# Side-chain swaps in a minibinder against a Bacteroidota RES domain protein

Target, a RES domain-containing protein from Bacteroidota (possibly a single domain of it): MLVFRIALSKYADNLIASGRAARWNFDDVKVVYAAGSQSLACLENVVHRSKLGLSGNFSVMHIEIPDGIAFDTINASNLSKNWTRFEQMHITQKIGSVWVKENKKAVLRIPSSIIQDEYNYLINPNHVDFLKIKLVKVAPFLFDERIKN

Starting minibinder, 94 residues: MTPAEEAEVLAELRAMIRRQFGPDLAKKSLPQRQYLLSQLSDEIGLDDDDEVIVNGETMTVREARRALREAGDKPPPFFLTFRPENVLRKARAR

Backbone model:
Amino acid sequence: MLVFRIALSKYADNLIASGRAARWNFDDVKVVYAAGSQSLACLENVVHRSKLGLSGNFSVMHIEIPDGIAFDTINASNLSKNWTRFEQMHITQKIGSVWVKENKKAVLRIPSSIIQDEYNYLINPNHVDFLKIKLVKVAPFLFDERIKN
Amino acid sequence: MTPAEEAEVLAELRAMIRRQFGPDLAKKSLPQRQYLLSQLSDEIGLDDDDEVIVNGETMTVREARRALREAGDKPPPFFLTFRPENVLRKARAR
């Protein structure tokens, strides 16, 4: 299956995880984030970036997860109602960080905090199956001028 | 950008920093402070190699992340600001 990451073009040529704290990882826990669609990848950037943060040069990364790779799933129904709130972010950070440390699967499917019934994916660079996950295409990506205009 | 547009960009940036790194920062946990630094970096387009000013000293975002981690749950003063030229340079480079 294909998953998508929109990132600054200078970082789009590889699947290196920064370890920056995010919704599903504590700081210095290295994990790659990707969206289930290009539109969701776009929306994830739009909600996290100001007009200034969207002004850089971006690329869309097409990441192939081979069909033989099993993934774990987190269901939104098993999370608190307010799991998307800043005050509860440590809960999902713990879930994702523990999953990375356990290192049992290369891929975790997580609910989007933005779009109900859509998914993002965590990819663990320390798992042996990571070698099978390929960056298959990189293309320039332009945020529509009307976004945050 | 015009000088007026640049001034608006800088004003928005200062307001974002003040909201996130204001007086309530000492009440936030270490994971919350680390997330806020990550969020600010994304909001203004700074990567780990870009420079910020923390407590009057210039360091990279990467070094600021390390400083937060090393401080632990002890909430020392963490006054972050930015170099306007670095932010404007990234905005002009698109």

The binder's third helix lies across the site. It meets a nonpolar patch (target Ala21, Ala22, Phe86 and Met89), the loop carrying target Arg20, and the stretch from target His48 to Gly53. Nothing here is measured: all structures and outcomes are computed predictions.

## Round 1

Pro31Asp, Leu36Asn and Ser41Val alter helix 3, where Pro31 rests on target Phe26, Leu36 meets target Phe86, and Ser41 grazes target Arg20. The model suggests they may make the binder less potent than the running best, here the starting design.

Asp31 keeps its partner and Val41 settles against target Arg20, but Asn36 nearly loses target Phe86. Polar groups probably suit these aromatic rings poorly.

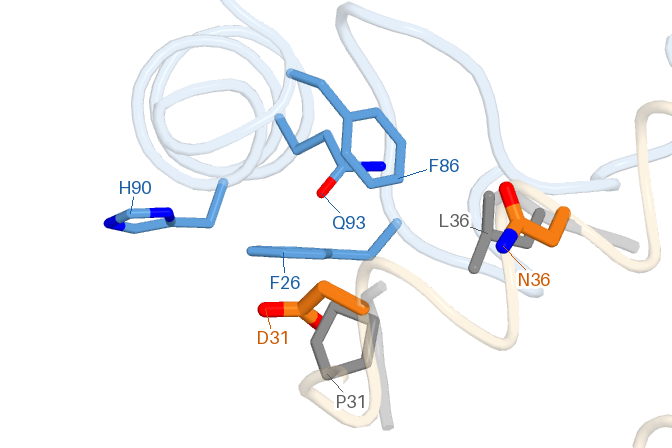
Pro31Asp and Leu36Asn near target Phe26 and Phe86, with old side chains gray, new ones orange and target residues blue. Dashes in these pictures mark polar contacts in a single prediction; the text goes by what most predictions agree on, which may be fewer bonds.

## Round 2

Pro31Trp, Ile44Val and Arg94His replace residues touching target Phe26, Leu52, and Ser55 with Gly56, respectively. The binder bearing them is predicted to engage less tightly than the running best.

His94 hydrogen-bonds to the target backbone, while Val44 hardly reaches target Leu52. Trp31 lies on target Phe86 and its neighbours, and binder Leu36 loses that contact, perhaps crowded out by the indole.

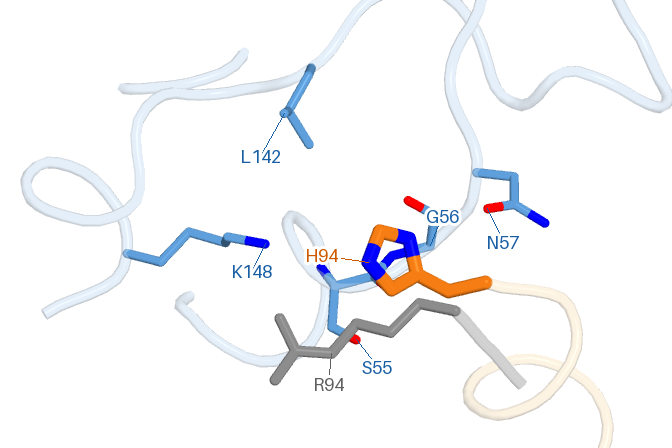
Arg94His near target Ser55, Gly56 and Asn57.

## Round 3

The swaps are Tyr35Phe, Arg65Leu and Ala91Ile. Tyr35 covers the nonpolar patch, Arg65 in helix 4 engages target Gly19, Arg20 and Asp27, and Ala91 brushes target Leu52 and Ser55. I'd call the set neutral for predicted binding, and it is not kept.

Phe35 covers the same patch, suggesting that the ring matters more than the hydroxyl. Leu65 gives up the salt bridge to target Asp27, and Ile91 finds no lasting partner.

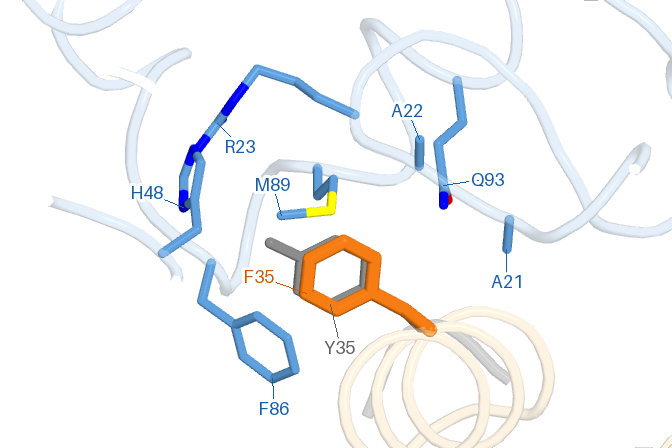
Tyr35Phe among target Ala21, Ala22, Phe86 and Met89.

## Round 4

Glu12Ser and Asp42Pro accompany Arg65Leu. Glu12 has no stable contact, Arg65 holds the target's Arg20 loop, and Asp42 in helix 3 salt-bridges target Arg20. The mutations severely compromise predicted affinity.

Pro42 retains a backbone bond to target Arg49 but loses the salt bridge, and proline may distort the helix. Since round 3 tolerates Arg65Leu, Asp42Pro is the likeliest cause.

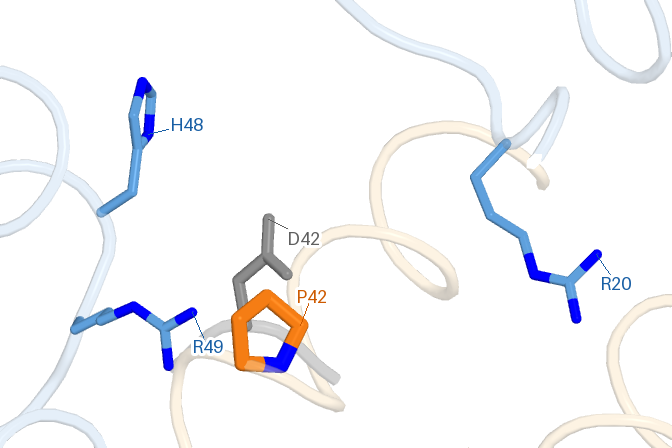
Asp42Pro beside target Arg20, His48 and Arg49.

## Round 5

Tyr35Ile, Glu43Val and Leu46Arg change the ring on the nonpolar patch and two residues that bond through their backbones: Glu43 to target Ser50 and Gly53, and Leu46 to target Arg20. The variant is modelled as a badly compromised binder.

No reliable docking emerges, so contacts cannot explain the result. Losing the ring and adding β-branched residues to helix 3 could both contribute.

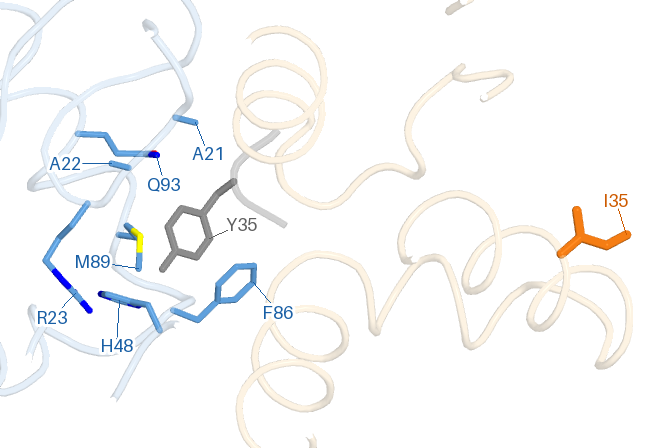
Tyr35Ile, overlaid on the earlier pose, near target Ala21, Phe86 and Met89.

## Round 6

Leu36Tyr, Glu43Leu and Leu46Tyr replace a partner of target Phe86 and the same two backbone-bonded residues. They may render the binder far less potent than the running best, according to the model.

The binder's placement is uncertain. This set shares positions 43 and 46 with round 5, hinting that at least one is sensitive.

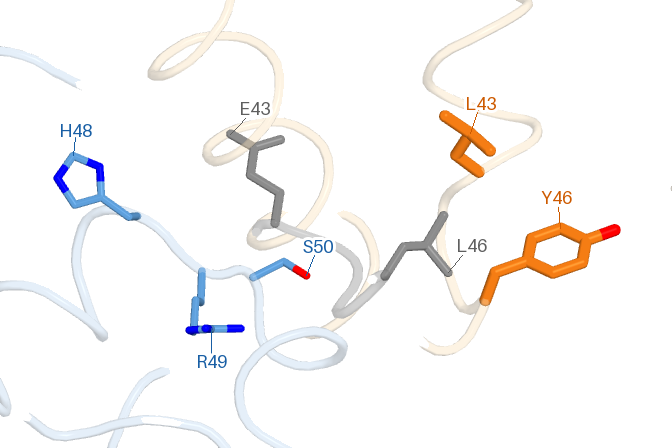
Glu43Leu and Leu46Tyr, overlaid on the earlier pose, near target His48, Arg49 and Ser50.

## Round 7

The swaps are Val9Leu, Arg69Gln and Lys90Arg. Val9 touches target Leu52, Arg69 pairs with target Asp27, and Lys90 sits near the like-charged target Lys10. This binder is expected to engage about as tightly as the running best, which stays.

Leu9 and Gln69 lose their partners, while Arg90 skims target Ser55. Either those contacts matter little, or reduced repulsion offsets their loss.

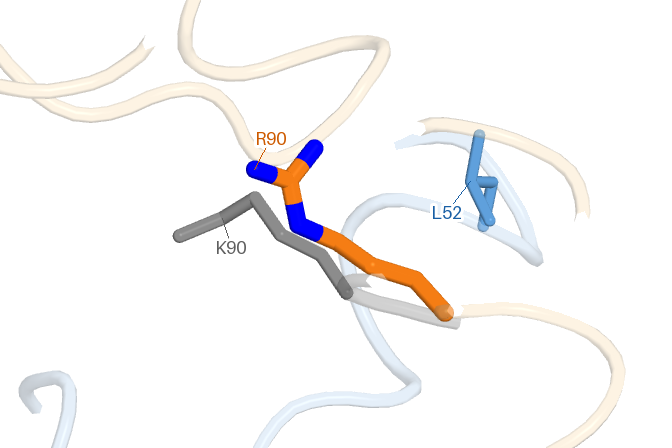
Lys90Arg with target Leu52.

## Round 8

Leu36Arg, Ile44Lys and Arg65Lys replace residues lying against target Phe86, Leu52 and Arg20, respectively. I'd call the combination a heavy loser for predicted binding.

The model settles on no trustworthy arrangement. Placing positive charges at two hydrophobic contacts, on a site already rich in basic residues, is a plausible cause.

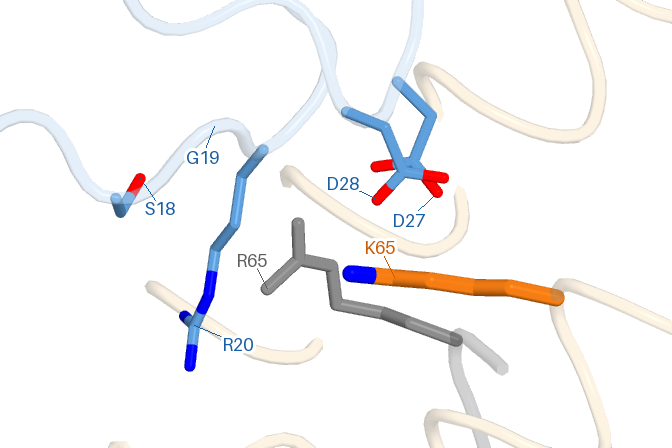
Arg65Lys near target Gly19, Arg20 and Asp27.

## Round 9

Gln39Glu, Ser41Val and Glu43Gln all fall in helix 3. Gln39 grazes target His48, Ser41 grazes target Arg20, and Glu43 bonds through its backbone to target Ser50 and Gly53. The mutations boost predicted affinity and become part of the running best.

Glu39 hydrogen-bonds to target His48, Val41 leans on target Arg20, and the Gln43 side chain bonds to the backbone of target His48 and Ser50. An amide can donate hydrogen bonds where a carboxylate cannot, which may help, although no swap is isolated.

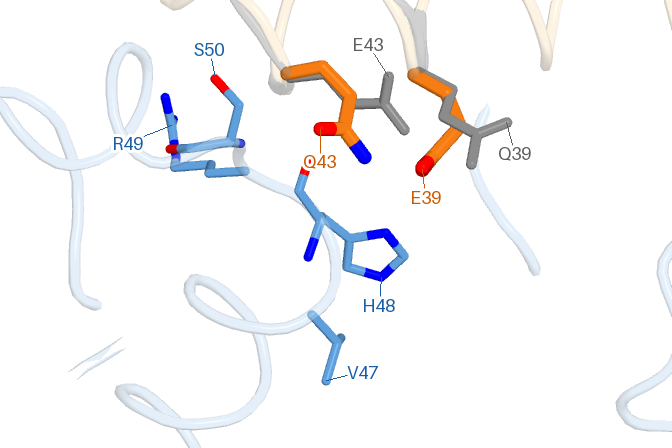
Glu43Gln and Gln39Glu beside target His48, Arg49 and Ser50.

## Round 10

The swaps are Lys27Arg, Leu36Val and Gln43Asn. Lys27 has no steady partner, Leu36 meets target Phe86, and Gln43 lies along target His48 to Ser50. The variant behaves as a weaker binder in the model.

Arg27 stays free and Val36 keeps its contact. Asn43 still forms hydrogen bonds but no longer lies against target His48 and Arg49, possibly because it is too short.

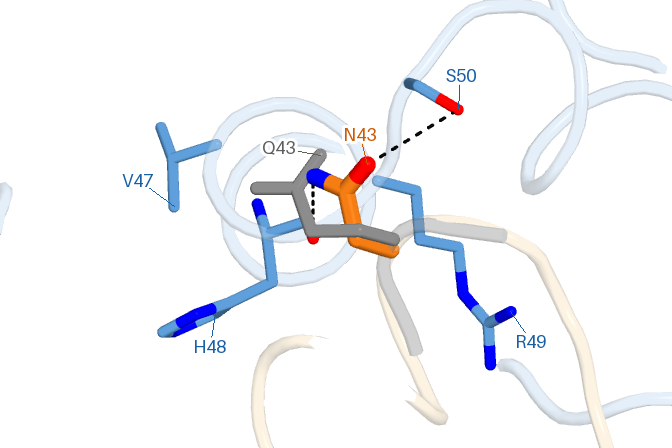
Gln43Asn beside target His48, Arg49 and Ser50.

## Round 11

This round combines Gln32Met, Asp42Glu and Asp48Gln. Gln32 touches target Phe86, Asp42 salt-bridges target Arg20 and Arg49, and Asp48 skims target Ser18 and Arg20. By prediction, the swaps may leave the binder less potent than the running best.

Met32 adds target Met89 and Gln48 rests on target Arg20, but Glu42 forms neither salt bridge. The charge's placement seems to matter.

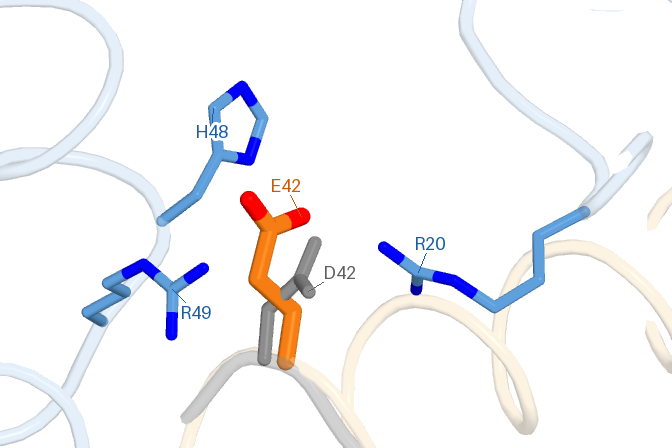
Asp42Glu near target Arg20, His48 and Arg49.

## Round 12

The swaps are Glu5Phe, Val9Ser and Ile44Val. In helix 1, Glu5 brushes target Lys51 and Val9 touches target Lys51 and Leu52; Ile44 now only grazes target Ser50 and Gly53. This binder is predicted to hold about as tightly as the running best and is set aside.

Phe5 takes up target Lys51, Ser9 retains target Leu52, and Val44 remains marginal. This edge appears tolerant.

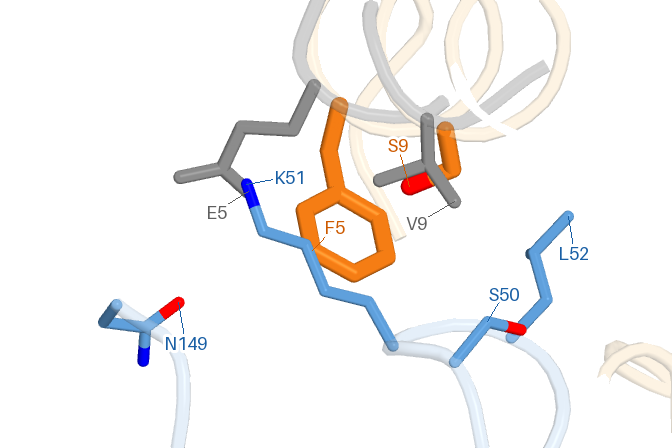
Val9Ser and Glu5Phe near target Lys51 and Leu52.

## Round 13

Pro31Asn, Asp42Asn and Thr81Glu change the partner of target Phe26, the acid bridging target Arg20 and Arg49, and a loop residue without stable contacts. I'd call them neutral for predicted binding, and none is carried forward.

Asn31 keeps its partner and Glu81 gains none. Asn42 hydrogen-bonds to target Arg20 and touches target His48, so size may matter more than charge here.

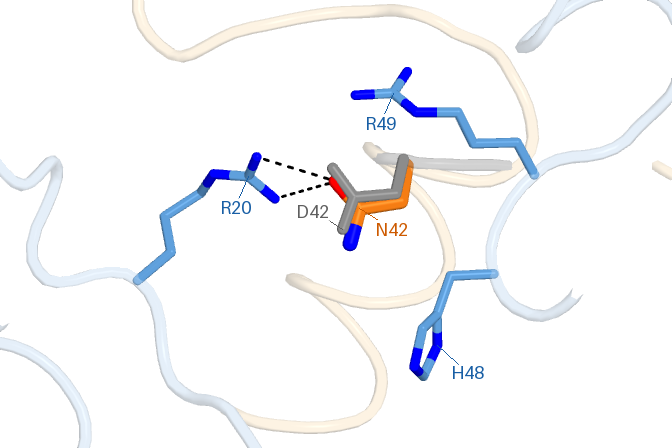
Asp42Asn near target Arg20, His48 and Arg49.

## Round 14

The swaps are Leu25Phe, Gln34Leu and Ile44Leu. Leu25 in helix 2 has no lasting target contact, Gln34 touches target Asp27, and Ile44 grazes target Ser50 and Gly53. The mutations raise predicted affinity, giving a new running best.

Phe25 stays off the target, Leu34 still meets target Asp27, and Leu44 only skims target Gly53. The contacts do not explain the gain; leucine's preference for helices or better internal packing might.

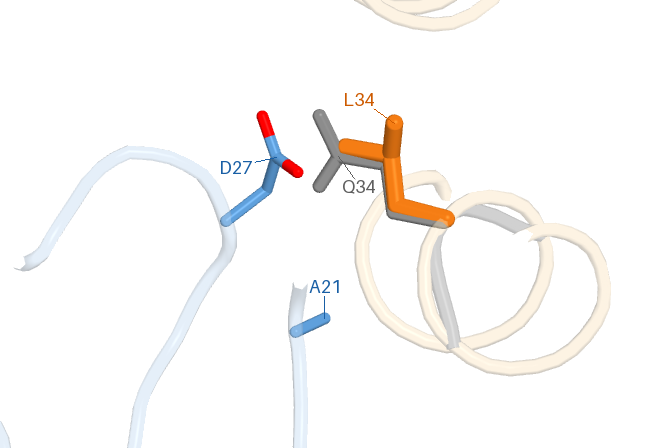
Gln34Leu near target Ala21 and Asp27.

## Round 15

Asp42Asn is combined with Asn55Asp and Phe82Gln. Asp42 now salt-bridges target Arg20 and touches target His48, while the other two sit in loops off the interface. The variant is modelled as a compromised binder.

Asn42 trades the salt bridge for a hydrogen bond. Round 13 tolerates that, so the loop swaps, still without target contacts, may be unsettling the fold, though the backgrounds differ.

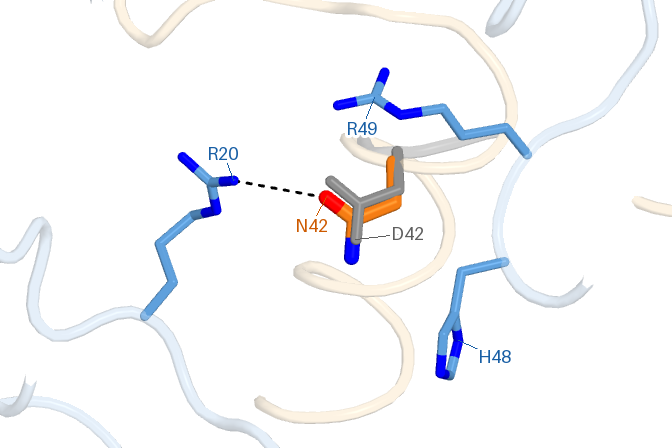
Asp42Asn beside target Arg20, His48 and Arg49.

## Round 16

The swaps are Ala4Glu, Ser38Ala and Glu39Gln. Ala4 has no steady partner, Ser38 hydrogen-bonds to target Arg20 and Ala21, and Glu39 bonds to target His48. The binder bearing them is expected to engage less tightly than the running best.

Glu4 stays free and Gln39 keeps its bond, but Ala38 loses the serine's hydrogen bonds. The missing hydroxyl is the likeliest cause.

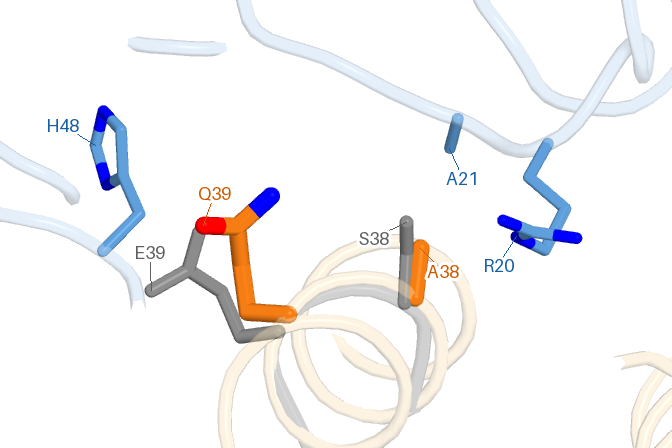
Ser38Ala and Glu39Gln near target Arg20, Ala21 and His48.

## What this target wants from a binder

The overall best comes from round 14 and is predicted to bind far better than the start. It carries Leu25Phe, Gln34Leu, Gln39Glu, Ser41Val, Glu43Gln and Ile44Leu.

Final sequence: MTPAEEAEVLAELRAMIRRQFGPDFAKKSLPQRLYLLSELVDQLGLDDDDEVIVNGETMTVREARRALREAGDKPPPFFLTFRPENVLRKARAR

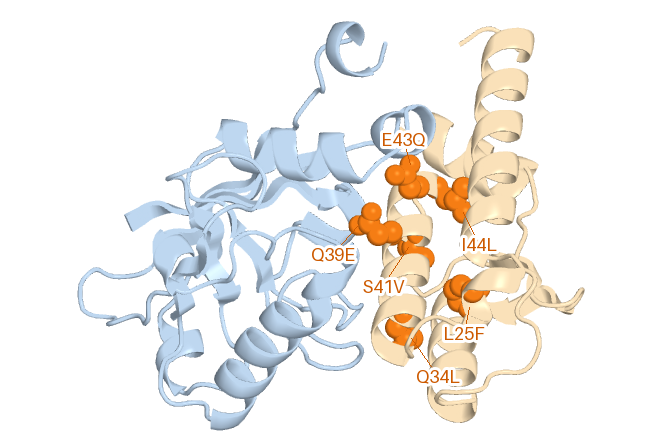
The final complex, with the target pale blue, the binder pale orange, and side chains that differ from the start as orange spheres.

The predictions favor an interface carried by binder helix 3, although grouped swaps make each preference an inference. The nonpolar patch around target Phe86 suits an aromatic ring at binder position 35 and leucine at 36. Target Arg20 suits the binder's Ser38 hydroxyl, Val41 and a short polar residue at 42, with aspartate the safest. Target His48 and the adjoining backbone suit binder Glu39 and Gln43.

Binder positions 5, 9, 65 and 69 look more forgiving. The predictions argue against proline or glutamate at 42, hydrophobic or shortened side chains at 43, positive charge at 36 and 44, and bulky replacements for Leu46.